The target is a DUF5640 domain-containing protein from Methanimicrococcus.

Target sequence: MFSGCLGNSITGTWKSDDSSATITINKDGTYVASMGVVELKGDWVEDGDNYAFYFQGAKIGSAAFEDKKLRVTLGSGLLNISGTFTKQ

Starting nanobody, numbered sequentially along the chain: DVQLVESGGGLVQPGGSLRLSCAYSGSTSSILTVDWYRQAPGKERELVAGIPVGDDDDADSTNYADSVKGRFTISRDSAKNTVYLQMNSLKPEDTAVYYCNALRIRRGLFEGYWGQGTQVTVSS

In silico complex, binder last:
Amino acid sequence: MFSGCLGNSITGTWKSDDSSATITINKDGTYVASMGVVELKGDWVEDGDNYAFYFQGAKIGSAAFEDKKLRVTLGSGLLNISGTFTKQ
Amino acid sequence: DVQLVESGGGLVQPGGSLRLSCAYSGSTSSILTVDWYRQAPGKERELVAGIPVGDDDDADSTNYADSVKGRFTISRDSAKNTVYLQMNSLKPEDTAVYYCNALRIRRGLFEGYWGQGTQVTVSS
Repeated sequence: MFSGCLGNSITGTWKSDDSSATITINKDGTYVASMGVVELKGDWVEDGDNYAFYFQGAKIGSAAFEDKKLRVTLGSGLLNISGTFTKQ
Repeated sequence: DVQLVESGGGLVQPGGSLRLSCAYSGSTSSILTVDWYRQAPGKERELVAGIPVGDDDDADSTNYADSVKGRFTISRDSAKNTVYLQMNSLKPEDTAVYYCNALRIRRGLFEGYWGQGTQVTVSS
């Protein structure tokens, strides 16, 4: 049974506007970022008006709402899935 | 598995320079990236710079934290299995333990391996 939520809830599945990347953000504080068959798993928390992403205890990214979209910075090097994401 | 050893830390005055080295060994053929992180006193560990080191490398795919852009340069020497962090124009806020981290993919998931860290202290 799902409770309805209004406004800008970060939980859900977000798809990159510019690539095949997706980020699934769960209520239990975990996330899964995917680019094809490769996944990055970690934890997320609220950080003021923004959101922080962690991998193995280190901050690796952040996100902020821009209207109904999510501006994400996540990863480094070949792992980078930064950009604008739309909720699916 | 993968072992990483950082070196090159030390005490330096503001405006000075240091070059850190991260030597990696073990099962190195599966490593995709080597990243530098740092942890300042009372702060969380944060990404500083990253570079791809795998077989399909694009050495131009480096990434930097905004706070170090223009001052720090990450580079690699694949023949020596070593990644470097050249730190110029150092500031007191760069004081931290610097760690390297190697990432590889196993069963579709990223796995990370950490070095022991090397202390950088910027103080007059």

All structures and effects on binding described here are computed, not measured.

## Design 1: F110I and E111D

Both substitutions lie in CDR3. The starting nanobody has no reliable pose, so neither old residue has known contacts. Once both are made, the binder is predicted to grip the target more tightly, and this design becomes the reference.

I110 rests against target V38, L40 and L79 and forms a backbone-to-backbone hydrogen bond with target E39. D111 only grazes target F55 and Q56. A branched aliphatic side chain plausibly suits this hydrophobic patch, but neither substitution can take the credit alone.

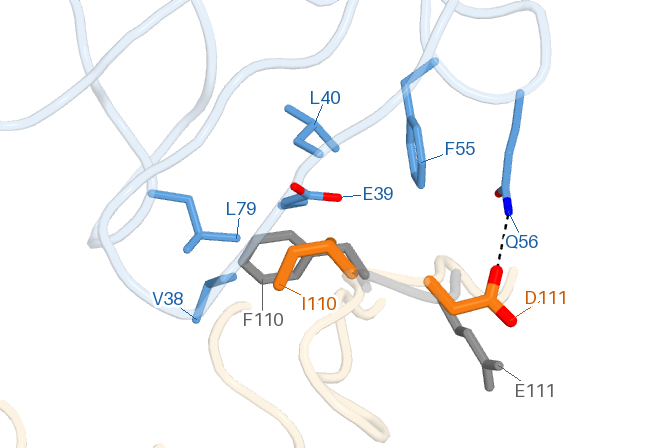
F110I and E111D beside target V38, E39, L40, F55, Q56 and L79, with old side chains gray, new ones orange and target residues blue. Throughout, dashed lines are the polar contacts of just the one model drawn; the text goes by what most predictions agree on, which may be fewer bonds.

## Design 2: G112A

G112, in CDR3, brushes target F55 and Q56. In the modelled complex, the G112A variant binds less favorably than the reference and is dropped. No dependable pose remains. The contacts do not explain why, though the interface may be fragile at this stage.

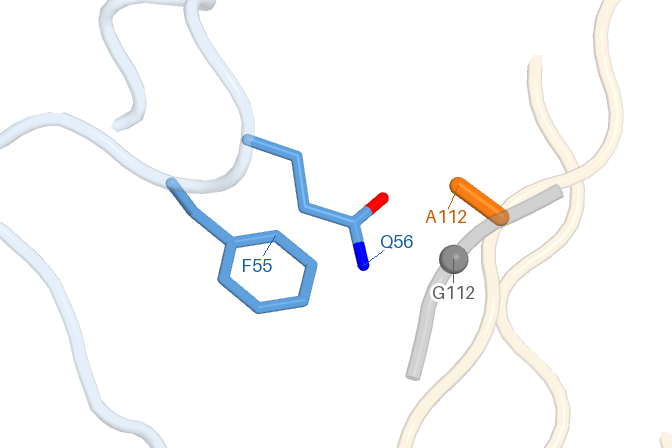
G112A beside target F55 and Q56.

## Design 3: R104I

R104, in CDR3, makes no lasting contact with the target. The predicted affinity conferred by R104I exceeds that of the reference, and the substitution is kept. I104 has no lasting contact either, but binder I110 now also packs against target E39. The effect is probably indirect, perhaps through the shape of the loop.

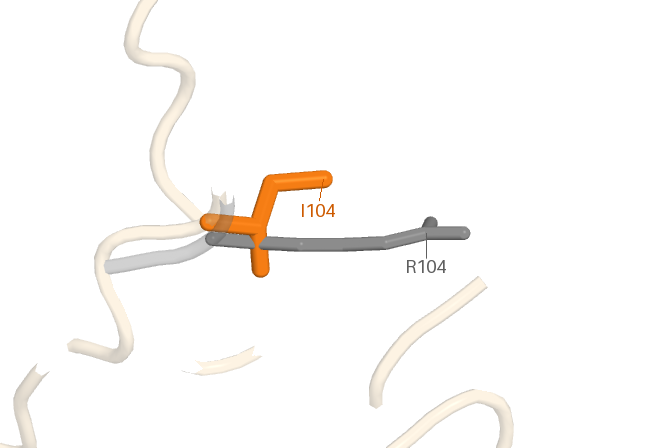
R104I, with no target residue close enough to be drawn.

## Design 4: G112R

Binder G112 still lies lightly against target F55 and Q56. Predicted binding after G112R is greatly reduced, and the reference stands. The binder no longer settles into a reliable pose. Arginine may be too bulky here, and the backbone loses the freedom that glycine allows.

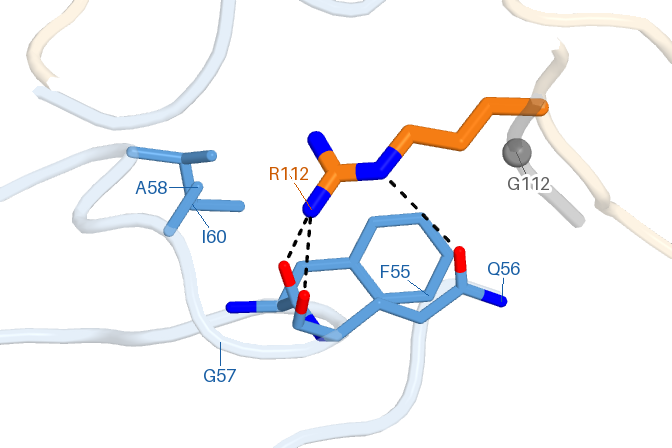
G112R near target F55, Q56, G57, A58 and I60.

## Design 5: T28I and T33S

In CDR1, T28 has no persistent target contact, while T33 sits against target G77. With both substitutions, the binder is expected to grip about as tightly as the reference, and neither is kept.

I28 remains out of contact, and S33 only skims target S76, G77 and L78. Binder D35 and Y37 gain packing on target S76 and I60 respectively, while binder N63 loses its hydrogen bond to the backbone of target G77. These shifts may cancel.

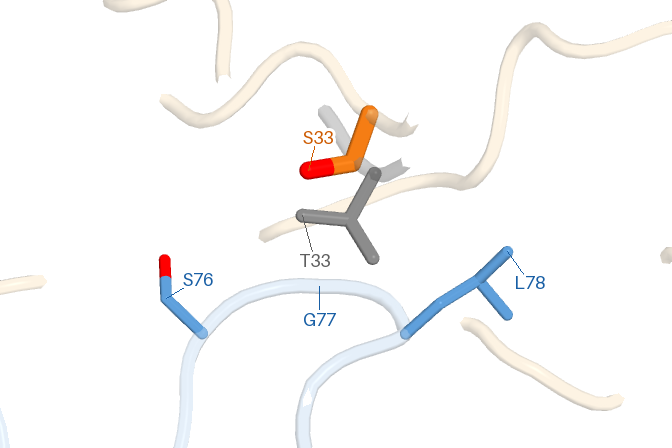
T33S beside target S76, G77 and L78.

## Design 6: L32E

L32, in CDR1, packs against target L79. In the modelled complex, the L32E variant binds more favorably and becomes the reference.

E32 leans on target L78 instead, as binder T33 and L103 now also do. Binder D35 trades its hydrogen bond to target S76 for one to the backbone of target G77. Binder L47 loses a backbone bond to target K59, and binder N63 its packing on target S76. No salt bridge appears, so the gain likely reflects a reseating around target L78.

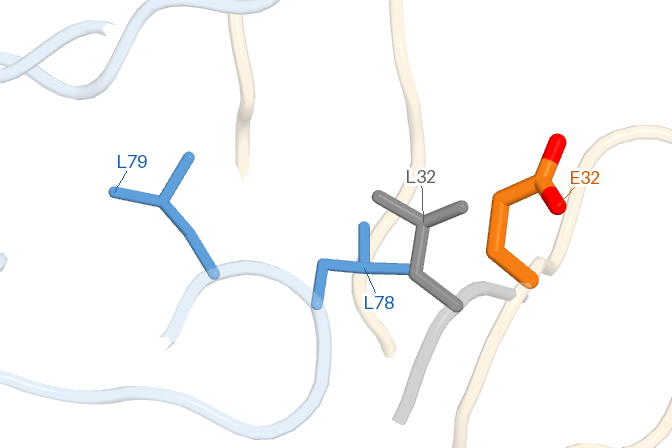
L32E beside target L78 and L79.

## Design 7: T33A

Binder T33 now contacts target G77 and L78. The computed affinity conferred by T33A exceeds that of the reference, and the substitution is carried forward.

A33 keeps both contacts. Binder D35 packs on target S76 and regains its hydrogen bond there, and binder L47 recovers its backbone bond to target K59. A lone methyl group may let this target loop settle closer. Serine is also small but brought no gain, although it was tested with T28I and before L32E.

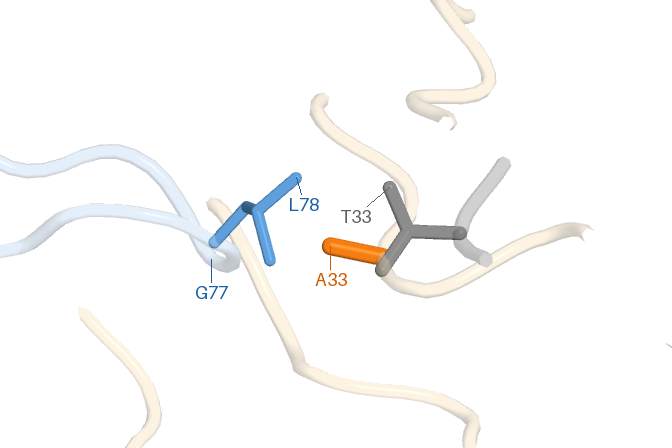
T33A beside target G77 and L78.

## Design 8: E32F

Binder E32 rests on target L78. Predicted binding after E32F is sharply reduced, so glutamate stays.

F32 packs on target L79, as leucine did. Binder P52 gains contact with target L78, but binder A33 loses target G77, and binder L47 loses target I60 and G75. Both hydrophobic residues tried at 32 go to target L79, which may pull the binder out of its better seating.

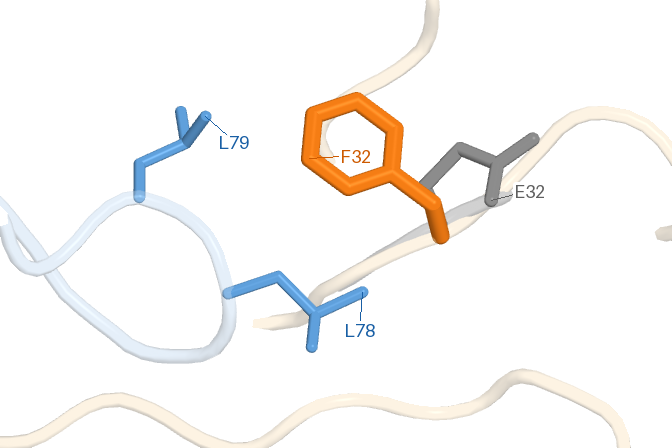
E32F beside target L78 and L79.

## Design 9: G108H

G108, in CDR3, shares a backbone hydrogen bond with target E39. Once G108H is made, the binder is predicted to hold the target about as tightly as the reference, which stays in place. H108 keeps that bond, packs on target V37 and hydrogen-bonds to its backbone. The added contacts bring no evident benefit, suggesting that the main chain matters most here.

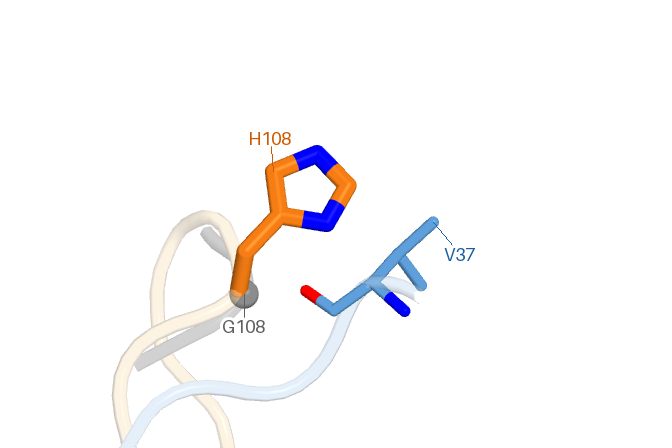
G108H beside target V37.

## Design 10: D111E

Binder D111 now hydrogen-bonds to target Q56. In the modelled complex, the D111E variant binds about as favorably as the reference, and aspartate is retained. The longer E111 makes only glancing contact with target F55 and Q56. The hydrogen bond therefore seems dispensable, and this reversal points to F110I as the likelier source of the first design's gain.

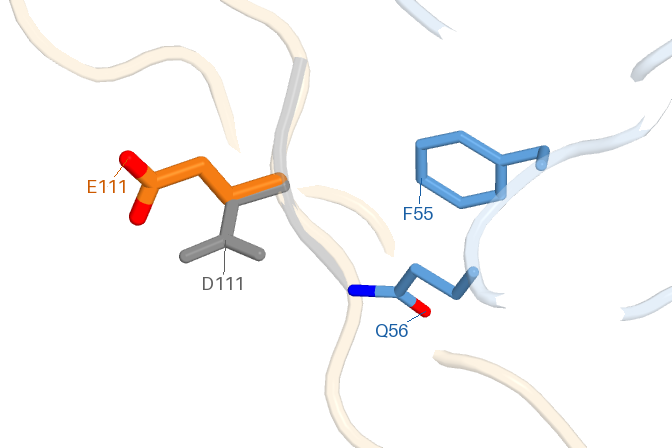
D111E beside target F55 and Q56.

## Design 11: I105R

I105, in CDR3, packs between target V38 and L78. The predicted affinity conferred by I105R trails that of the reference, and it is discarded. R105 merely brushes target V38, and binder I110 loses its packing on target E39. A long, charged side chain probably cannot bridge these two nonpolar residues as isoleucine does.

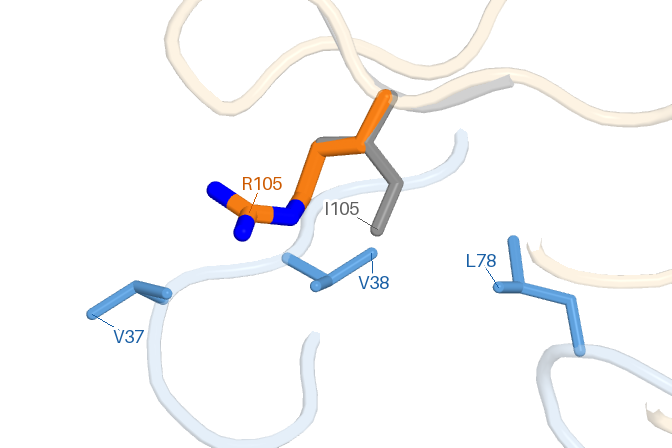
I105R near target V37, V38 and L78.

## Design 12: I105D and G112Y

Binder I105 contacts target V38 and L78, and the backbone of binder G112 now hydrogen-bonds to target Q56. Computed binding after the two substitutions is greatly reduced, and both are dropped.

D105 has no stable target contact, while Y112 packs on target Q56 without the backbone bond. Binder S61, N63 and N101 gain contacts, but binder D35 loses its bond to target S76, and framework E44 and L47 lose packing on target K59 and G75 respectively. Lost hydrophobic contact at 105 and bulk at 112 could each contribute.

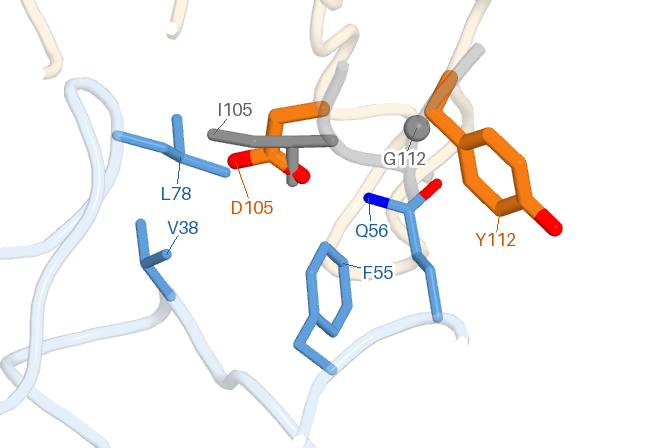
I105D and G112Y near target V38, F55, Q56 and L78.

## Design 13: D35L and I110F

D35, in CDR1, hydrogen-bonds to target S76 and the backbone of target G77. Binder I110 packs on target V38, E39, L40, F55, L78 and L79. With both substitutions, the binder is expected to grip far more loosely than the reference, and neither is kept.

L35 cannot make those side-chain hydrogen bonds and just grazes target S76. F110 keeps the backbone bond to target E39 and reaches target M35, but loses packing on target E39, F55 and L78. Binder A33 also leaves target G77 and L78, and a few new contacts elsewhere do not compensate. Either substitution could be responsible.

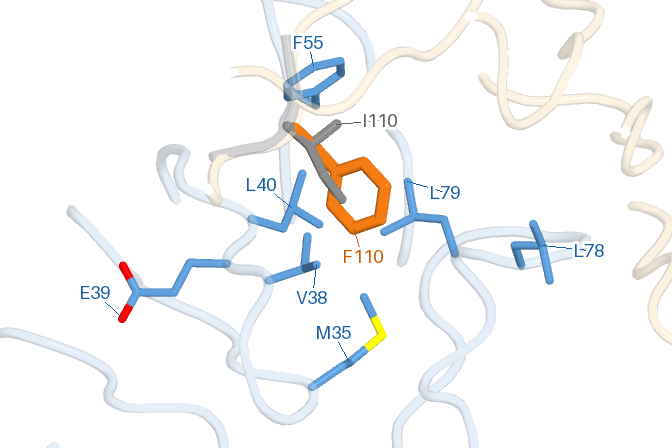
I110F among target M35, V38, E39, L40, F55, L78 and L79.

## Design 14: G112A

Alanine is tried again, now that binder G112 has a backbone bond to target Q56. In the modelled complex, this variant binds about as favorably as the reference, and glycine stays. A112 exchanges the bond for packing on target F55. The interface now seems firm enough to absorb a methyl group, so the cost in design 2 depended on its background.

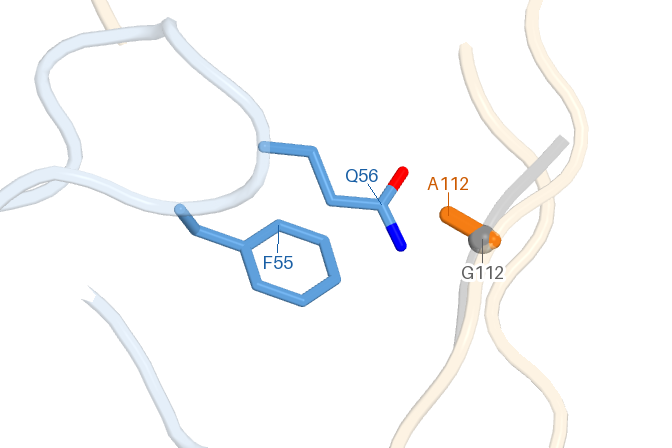
G112A beside target F55 and Q56.

## Design 15: G112I

Isoleucine replaces the same glycine, whose backbone bonds to target Q56. The predicted affinity conferred by G112I falls far below that of the reference, and it is discarded.

I112 packs on target F55, as alanine did. However, binder E44 and L47 lose packing on target K59 and G75 respectively. Binder N63 shifts its hydrogen bond from the backbone of target S76 to that of G75, and binder D66 gains one to target T73. The extra bulk probably displaces the framework.

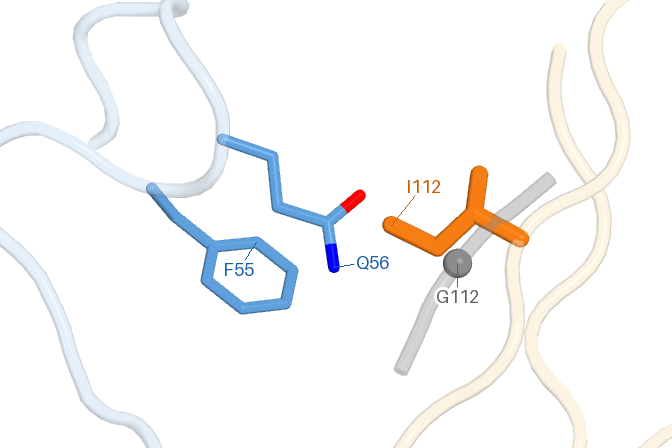
G112I beside target F55 and Q56.

## Design 16: I105P

Binder I105 spans target V38 and L78. Predicted binding after I105P is reduced, so isoleucine stays.

P105 reaches only target L78. Binder E32 loses contact with target L78, binder L109 with target E39, and binder D111 its bond to target Q56. Proline is nonpolar, but it is probably too short to span both residues and may distort CDR3.

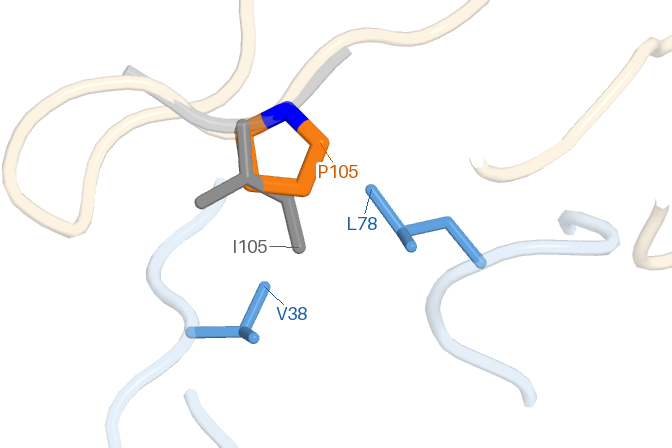
I105P near target V38 and L78.

## Design 17: L109I

L109, in CDR3, lies against target E39 and K41. Once L109I is made, the binder is predicted to grip about as tightly as the reference, and leucine is retained. I109 keeps only the contact with target K41, suggesting that the exact fit against these flexible, charged side chains matters little.

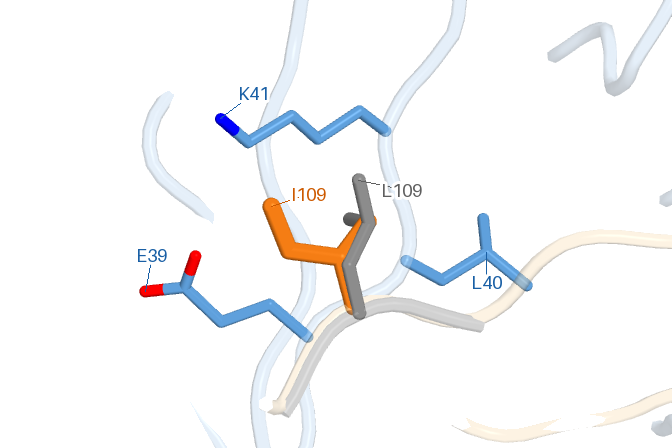
L109I beside target E39, L40 and K41.

## What the target asks of a binder

Design 7 is the best overall, carrying L32E, T33A, R104I, F110I and E111D. It has a confidently modelled interface and is predicted to bind far better than the start.

Final sequence: DVQLVESGGGLVQPGGSLRLSCAYSGSTSSIEAVDWYRQAPGKERELVAGIPVGDDDDADSTNYADSVKGRFTISRDSAKNTVYLQMNSLKPEDTAVYYCNALIIRRGLIDGYWGQGTQVTVSS

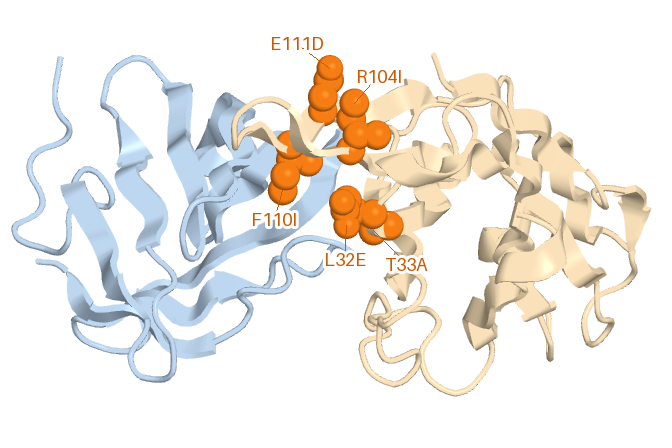
The final complex, with the target pale blue, the binder pale orange and side chains that differ from the start as orange spheres.

The predictions favor branched aliphatic side chains on the hydrophobic patch formed by target V38, L40, F55, L78 and L79. Binder I110 sits at its center, with L103 and I105 alongside, while the backbones of binder G108 and I110 pair with the target strand at E39. Isoleucine is also preferred to arginine at binder 104, apparently indirectly.

Against the target loop from G75 to N80, they favor glutamate at binder 32 and alanine at 33. Binder D35 and N63 supply hydrogen bonds there, though neither is tested alone. Framework Y37, E44, R45, L47 and W114, never varied, cover target Y54, Q56 and A58 to I60.

Binder 112 is best left as glycine, with alanine tolerated only in the later interface. Positions 108, 109 and 111 accept the substitutions tried without gain. The predictions disfavor bulk at 112, leucine or phenylalanine at 32, charge or proline at 105, and D35L combined with I110F.